# Fitting a helical minibinder to a sheet and an acidic loop

This site asks a binder to handle several kinds of chemistry at once. Its strands expose small and nonpolar side chains, right beside arginines and glutamates that need polar partners if they are to be covered. A strongly acidic loop runs along one side.

The target is a carboxypeptidase regulatory-like domain-containing protein from Planctomycetia.

Target sequence: MKTHRIIAAALGLFVLAGCSGNSPKTYSVSGKVALVGGDTQKLAGHHIEVALATDPTVRAAGVIGPDGTFSLETLHAGAVLKGVKEGQYQVRILPADEDDNGTKLKKPPIAAKHFKFESSGLSLQVPTTGDVNLELSPR

Starting minibinder, 82 residues: MSELEEYVEAIKIIARKYGKEKEIEPLEKLIDELLEYVKDEKEIVRGFRRAFKYEPPEHVIGYVIWYLLRVLREKKAEAAAQ

Predicted complex (target, then binder):
């Protein structure tokens, strides 16, 4: 990786932080998702996404781990920031219904309502008071 | 043109339409770096496919960048864990 002789080599503008001066304030958001009456391990690898209720273009996302854990990240100016901007969010799960080749997989074990923000029934407030616990209905 | 190249072109069109050219500046370099780590570019293509399927146009770019940075972070961690 080293050889880029790249211009980026610190020559930069020596304006260390000046070039990127509009990082928004974010708050850490983490927690667990559970599949009520089902096997939570089947949620692993699904994405969770949140959208600000008053401006849906403000988004954050995360990946659900094997035990249902997740943490949310925000993209800003090409960089991933840990956490989520302050506000009231709608929550959805992104379906994992295709493999790397685009071949359809069997339907996920999650009630379809959770795949869209407006029908999900899930929300959260940022900053949170501790870990967030979300419960998904099974399919 | 490969499926990856088609998606990159589509992202550039979206960026022009929505005035988000600055947000895609890191895209090609990020892809180049990822190609050093992935066994098959299909792992990269998946992020684009999901974005175009599930995100509104104005958020496609953000999701793609997030997805690719996450994959790169995972691949680097795997490489470091001898």
């Amino acid at each position: 990786m080293k050889t880029h002789r790249i211009i980026a080599a610190a020559l930069g503008l020596f304006v260390l932080a000046g070039c990127s001066g509009n990082s928004p304030k974010t708050y850490s958001v983490s927690g667990k998702v559970a599949l009520v009456g089902g096997d939570t391990q089947k949620l692993a690898g699904h994405h969770i996404e949140v959208a600000l209720a008053t401006d849906p273009t403000v988004r954050a996302a995360g990946v659900i781990g094997p035990d249902g854990t997740f943490s949310l990240e925000t993209l800003h100016a090409g960089a991933v920031l840990k956490g989520v901007k302050e506000g009231q969010y709608q929550v959805r799960i992104l379906p994992a219904d295709e493999d790397d080749n685009g071949t359809k997989l069997k339907k996920p074990p999650i009630a379809a309502k959770h795949f869209k923000f407006e029908s999900s029934g899930l929300s959260l407030q940022v900053p949170t008071t501790g870990d967030v616990n979300l419960e998904l209905s099974p399919r | 043109m490969s499926e990856l190249e088609e998606y990159v072109e589509a992202i550039k069109i979206i960026a022009r339409k929505y005035g988000k050219e600055k947000e895609i500046e890191p895209l090609e370099k990020l892809i180049d770096e990822l190609l050093e780590y992935v066994k098959d570019e299909k792992e990269i293509v998946r992020g684009f496919r999901r974005a175009f399927k599930y995100e509104p146009p104005e958020h496609v770019i953000g999701y793609v960048i997030w997805y690719l940075l996450r994959v790169l972070r995972e691949k680097k961690a795997e490489a470091a864990a001898q």

The structures and the changes in binding all come from computer prediction, with nothing measured. Each mutant carries one mutation in the binder and is compared with the parent, meaning the best design up to that point.

## Helix 4 and the loop before it

W66L replaces a tryptophan on helix 4 that lies across the target's H47, A61, G62, V63 and V80 and hydrogen-bonds to its E73. Under W66L, the predicted affinity moves downward. Leucine touches the target's E49, A61 and L75 instead, and the binder shifts position. It is probably too small to cover the patch that the flat indole spans. W66 stays.

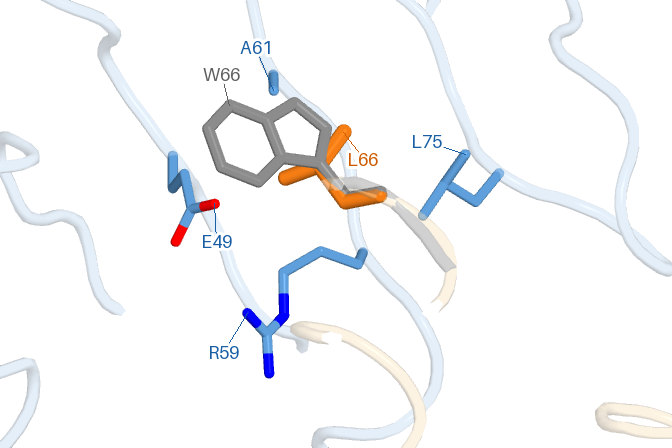
W66L near target E49, R59, A61 and L75, with the old binder overlaid on the new pose, the old side chain in gray, the new one in orange and target residues in blue. The close-ups each come from a single predicted structure, whose polar contacts are dashed; a bond that most other predictions lack is treated as absent in the text.

E55Q changes a loop glutamate that forms salt bridges with the target's R59 and R92 but also sits close to its negatively charged E49. On the target, the mutation is predicted to be an improvement. Glutamine hydrogen-bonds to both E49 and R59. An amide can donate and accept hydrogen bonds, so it likely suits this mixed cluster while removing the repulsion. This mutant becomes the parent.

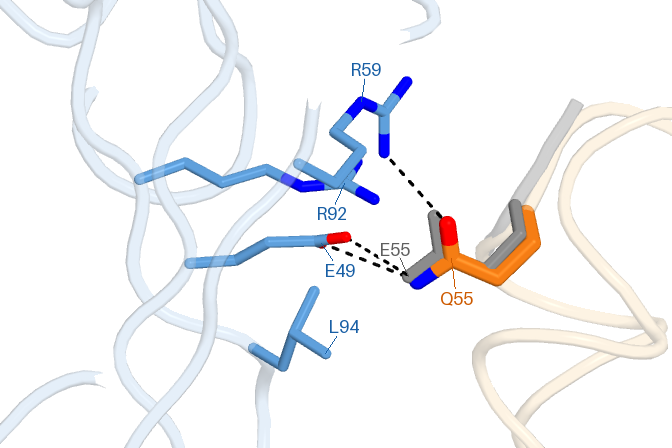
E55Q beside target E49, R59, R92 and L94.

H59F alters a histidine in the same loop, which rests against the target's T57 and R59 and hydrogen-bonds to the backbone of its P56. After H59F, the binder is expected to hold on more loosely than the parent does. Phenylalanine still touches T57 and R59 but loses the hydrogen bond. A bulky ring with no polar group may fit this edge poorly, and the mutation is dropped.

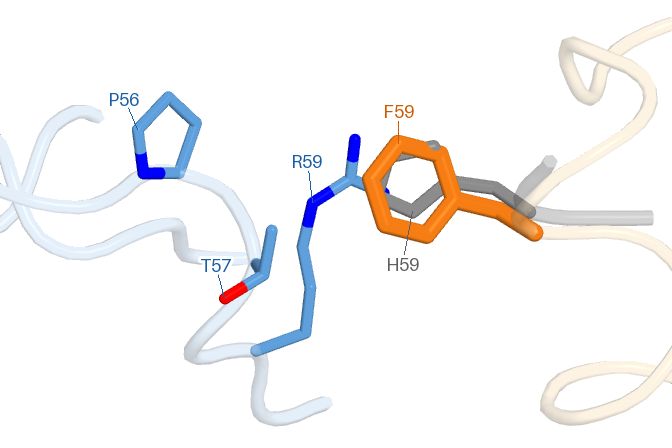
H59F with target P56, T57 and R59.

## Helix 3 along the acidic loop

R49N shortens a binder arginine that hydrogen-bonds to the backbone of the target's D100 and touches its G102. The computed affinity hardly moves. Asparagine finds no lasting partner, while the binder's R50 and Y67 pick up contacts with the target's D97. These may compensate, or the original contacts may be worth little. The parent is unchanged.

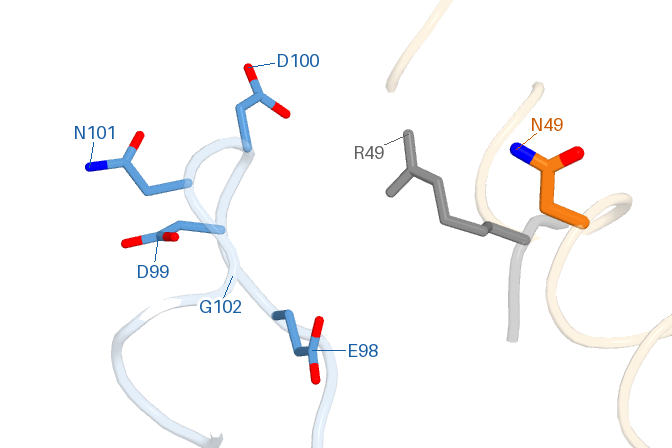
R49N next to target E98, D99, D100, N101 and G102.

R46M removes another arginine, one that forms a salt bridge with the target's D100, leans on D99 and hydrogen-bonds to the E98 backbone. The prediction for R46M is a wash. Methionine simply rests against E98. Salt bridges on exposed loops compete with water, which could explain why this one seems dispensable. The parent keeps R46.

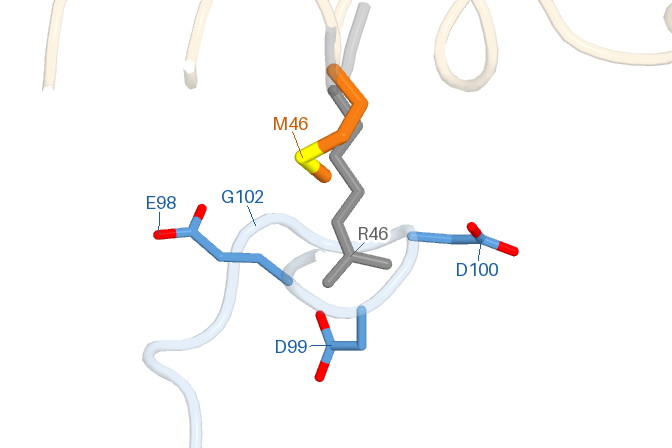
R46M alongside target E98, D99, D100 and G102.

## Around the target's strands

P56N swaps out a binder loop proline that only grazes the target's R59. The mutant is predicted to hold on about as tightly as the parent. Asparagine makes no persistent contact with the target, so little appears to be gained or lost, and the proline remains.

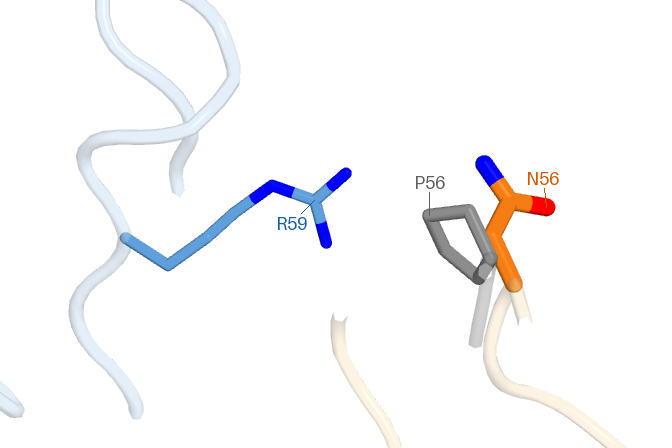
P56N near target R59.

W66Q puts a polar side chain in place of the tryptophan, which in this parent covers the target's H47, A61, G62, V63, L75 and V80 and bonds to E73. Under W66Q, predicted affinity falls sharply. Glutamine touches L75 and hydrogen-bonds to the E73 backbone, but leaves the rest of the patch. Together with the leucine result, this suggests that broad coverage matters more here than a hydrogen bond. The mutation is discarded.

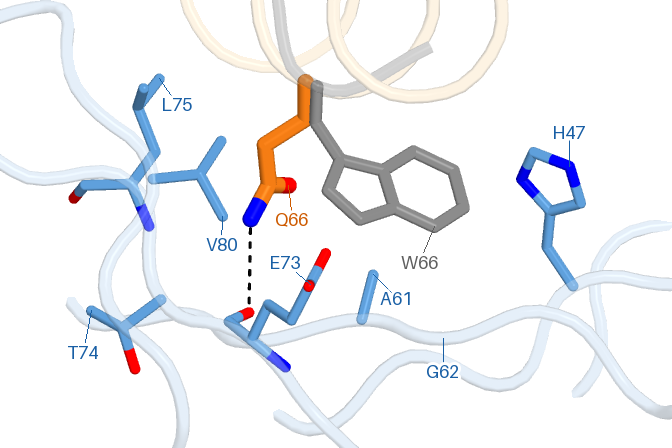
W66Q among target H47, A61, G62, E73, T74, L75 and V80.

G62Q adds a side chain to helix 4, where the binder's glycine only brushes the target's L75. The modelled effect is a probable improvement. Glutamine packs against L75, and the binder's I65 now does too. The side chain likely fills unused space, and replacing glycine also tends to steady a helix. G62Q joins E55Q in the parent.

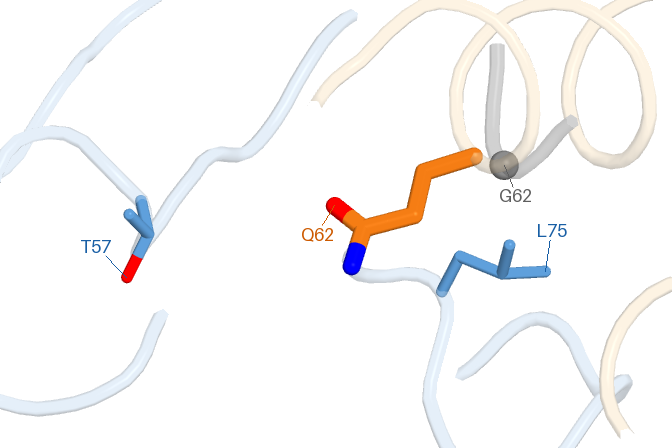
G62Q with target T57 and L75.

Q55H changes the glutamine that now hydrogen-bonds to the target's E49, R59 and R92. After Q55H, the binder's predicted grip is looser than the parent's. Histidine keeps the bonds to E49 and R92 and packs against E49, but loses R59. A rigid ring probably cannot serve all three partners as a flexible amide can. Q55 stays.

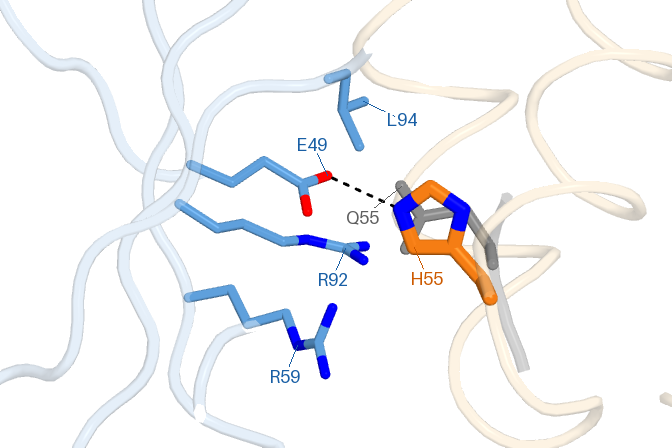
Q55H beside target E49, R59, R92 and L94.

P56S returns to the binder proline at the fringe of the target's R59. This time the computed affinity goes down. Serine has no stable target contact, and the binder's K42 lets go of the target's D100 and N101. Since asparagine also lacks contacts and was tolerated in an earlier parent, the local contacts do not explain the loss. P56 is kept.

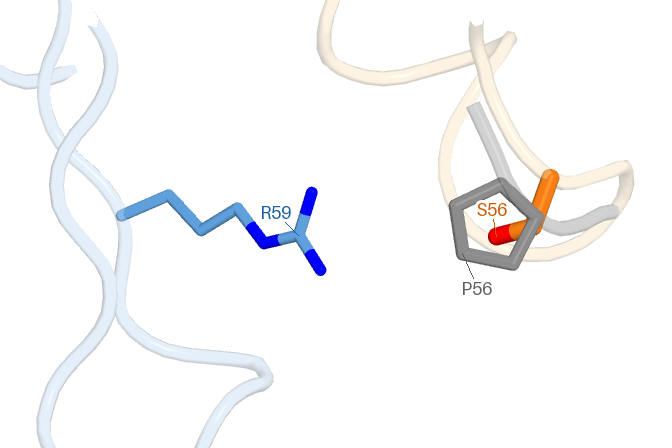
P56S near target R59.

## The two flanking loops of the target

R49K keeps the positive charge of the binder arginine that hydrogen-bonds to the target's D100 backbone. The prediction is a probable impairment. Lysine makes no lasting contact, and the binder's K42 again comes away from D100 and N101. Asparagine gave up the same backbone bond without a predicted cost, so that bond alone is not a convincing explanation. The parent retains R49.

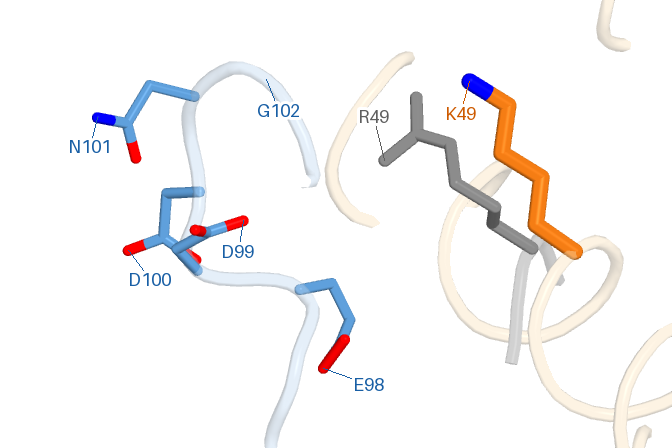
R49K next to target E98, D99, D100, N101 and G102.

H59V replaces the histidine, which now touches the target's T57 and R59 and hydrogen-bonds to R59. After H59V, the binder is predicted to hold on more tightly than the parent does. Valine keeps both packing contacts, and the binder's R50 gains a hydrogen bond to the target's H47. As neither valine nor phenylalanine has a hydrogen-bonding side chain, compact size is the likelier advantage. The mutation is carried forward, although K42 loses D100 and N101 here too, so that loss need not be harmful.

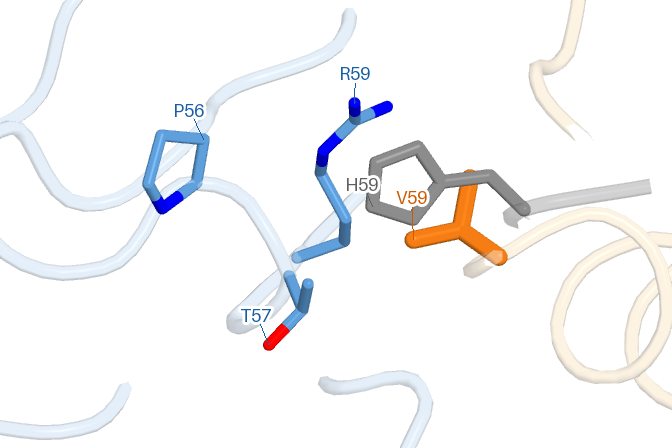
H59V with target P56, T57 and R59.

V59E puts a negative charge where the valine sits against the target's T57 and R59. Under V59E, the modelled affinity drops. Glutamate touches R59 without forming a salt bridge, contact with T57 disappears, and the binder repositions. The spot seems to reward a close fit more than a charge opposite to the nearby arginine. V59 stays.

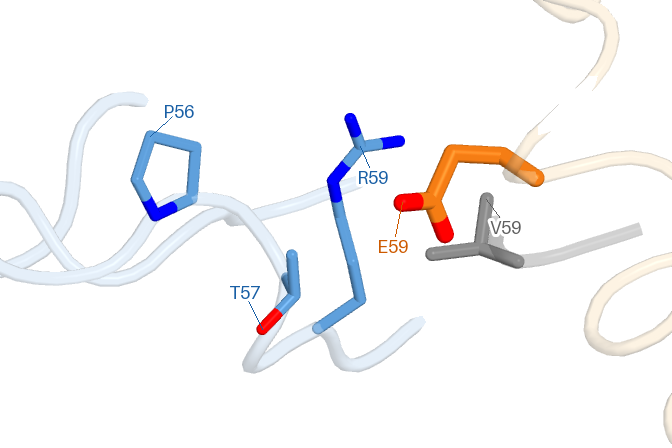
V59E with target P56, T57 and R59.

K53L changes a helix 3 lysine that forms salt bridges with the target's D97 and E98 in the starting design but has no steady partner in this parent. The predicted result is a large impairment. Leucine has no steady partner either, while the binder's R50 loses its bond to the target's H47 and the binder's Y63 leaves the target's E49. Lysine may help through longer-range attraction to the acidic loop, but direct contacts cannot account for the result. K53 is retained.

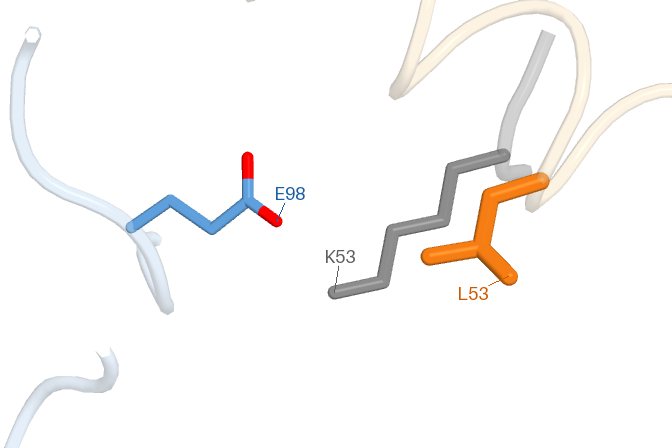
K53L near target E98.

## The core of the interface

W66Y tries a smaller aromatic in place of the tryptophan spanning the target's H47, A61, G62, V63, E73, L75 and V80. The binder is expected to hold on about as tightly as before. Tyrosine touches only A61 and L75 and lacks the bond to E73. Leucine also touched those two residues and fared worse, so a flat aromatic face may matter more than any particular contact. With no gain, the parent keeps W66.

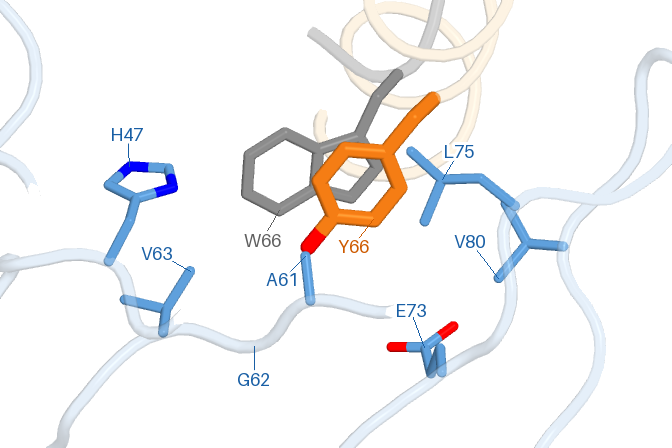
W66Y among target H47, A61, G62, V63, E73, L75 and V80.

Q62S shortens the glutamine that packs against the target's L75 and, in this parent, also hydrogen-bonds to the T57 backbone. Under Q62S, predicted affinity moves steeply downward. Serine still touches L75 but loses T57, and the binder shifts, rearranging its contacts along the acidic loop. With both glycine and serine trailing glutamine, reach appears to be important. Q62 stays.

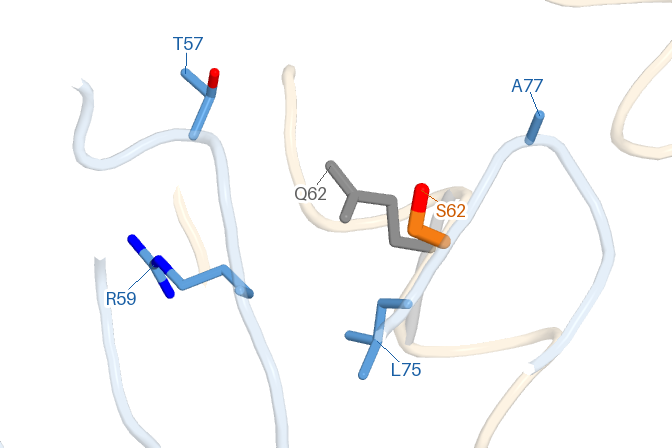
Q62S with target T57, R59, L75 and A77.

Y54K replaces a helix 3 tyrosine that lies on the target's L94 and P95 and hydrogen-bonds to R92 through its own backbone. The computed outcome is probably a wash. Lysine keeps only the L94 contact, while the binder's R46 and R70 gain salt bridges with the target's E98 and D100, respectively. Those may offset the lost packing. The mutation is not adopted.

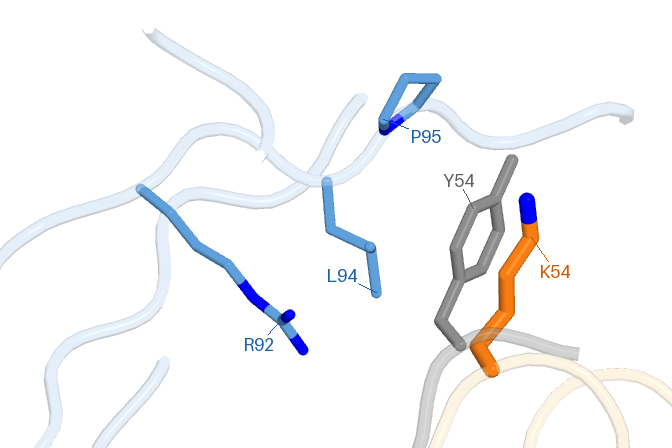
Y54K beside target R92, L94 and P95.

## What this target wants

The best design combines E55Q, H59V and G62Q. Its interface is confidently modelled, and it is predicted to bind far better than the starting design.

Final sequence: MSELEEYVEAIKIIARKYGKEKEIEPLEKLIDELLEYVKDEKEIVRGFRRAFKYQPPEVVIQYVIWYLLRVLREKKAEAAAQ

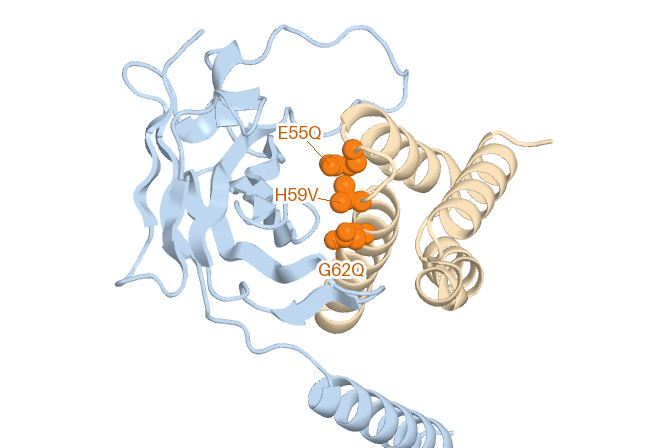
The final complex, with the target in pale blue, the binder in pale orange and the side chains that differ from the start as orange spheres.

On the strands, the predictions favor an aromatic at binder position 66, either tryptophan or tyrosine, over the patch around the target's A61 and L75. They favor glutamine at 62, long enough to reach both L75 and the T57 backbone, and glutamine at 55, a neutral partner for the target's E49, R59 and R92. At 59 they prefer a compact valine against the target's T57 and R59.

Toward the acidic loop, the predictions favor keeping the binder's K53 despite its lack of a steady partner. The binder's R50 makes extensive contacts there but was never varied. R46M, R49N, Y54K and P56N are each tolerated without a predicted gain.

The residues to avoid, according to these predictions, are leucine or glutamine at 66, glycine or serine at 62, glutamate or histidine at 55, phenylalanine or glutamate at 59, and leucine at 53. Lysine at 49 and serine at 56 are also disfavored, for reasons that remain unclear.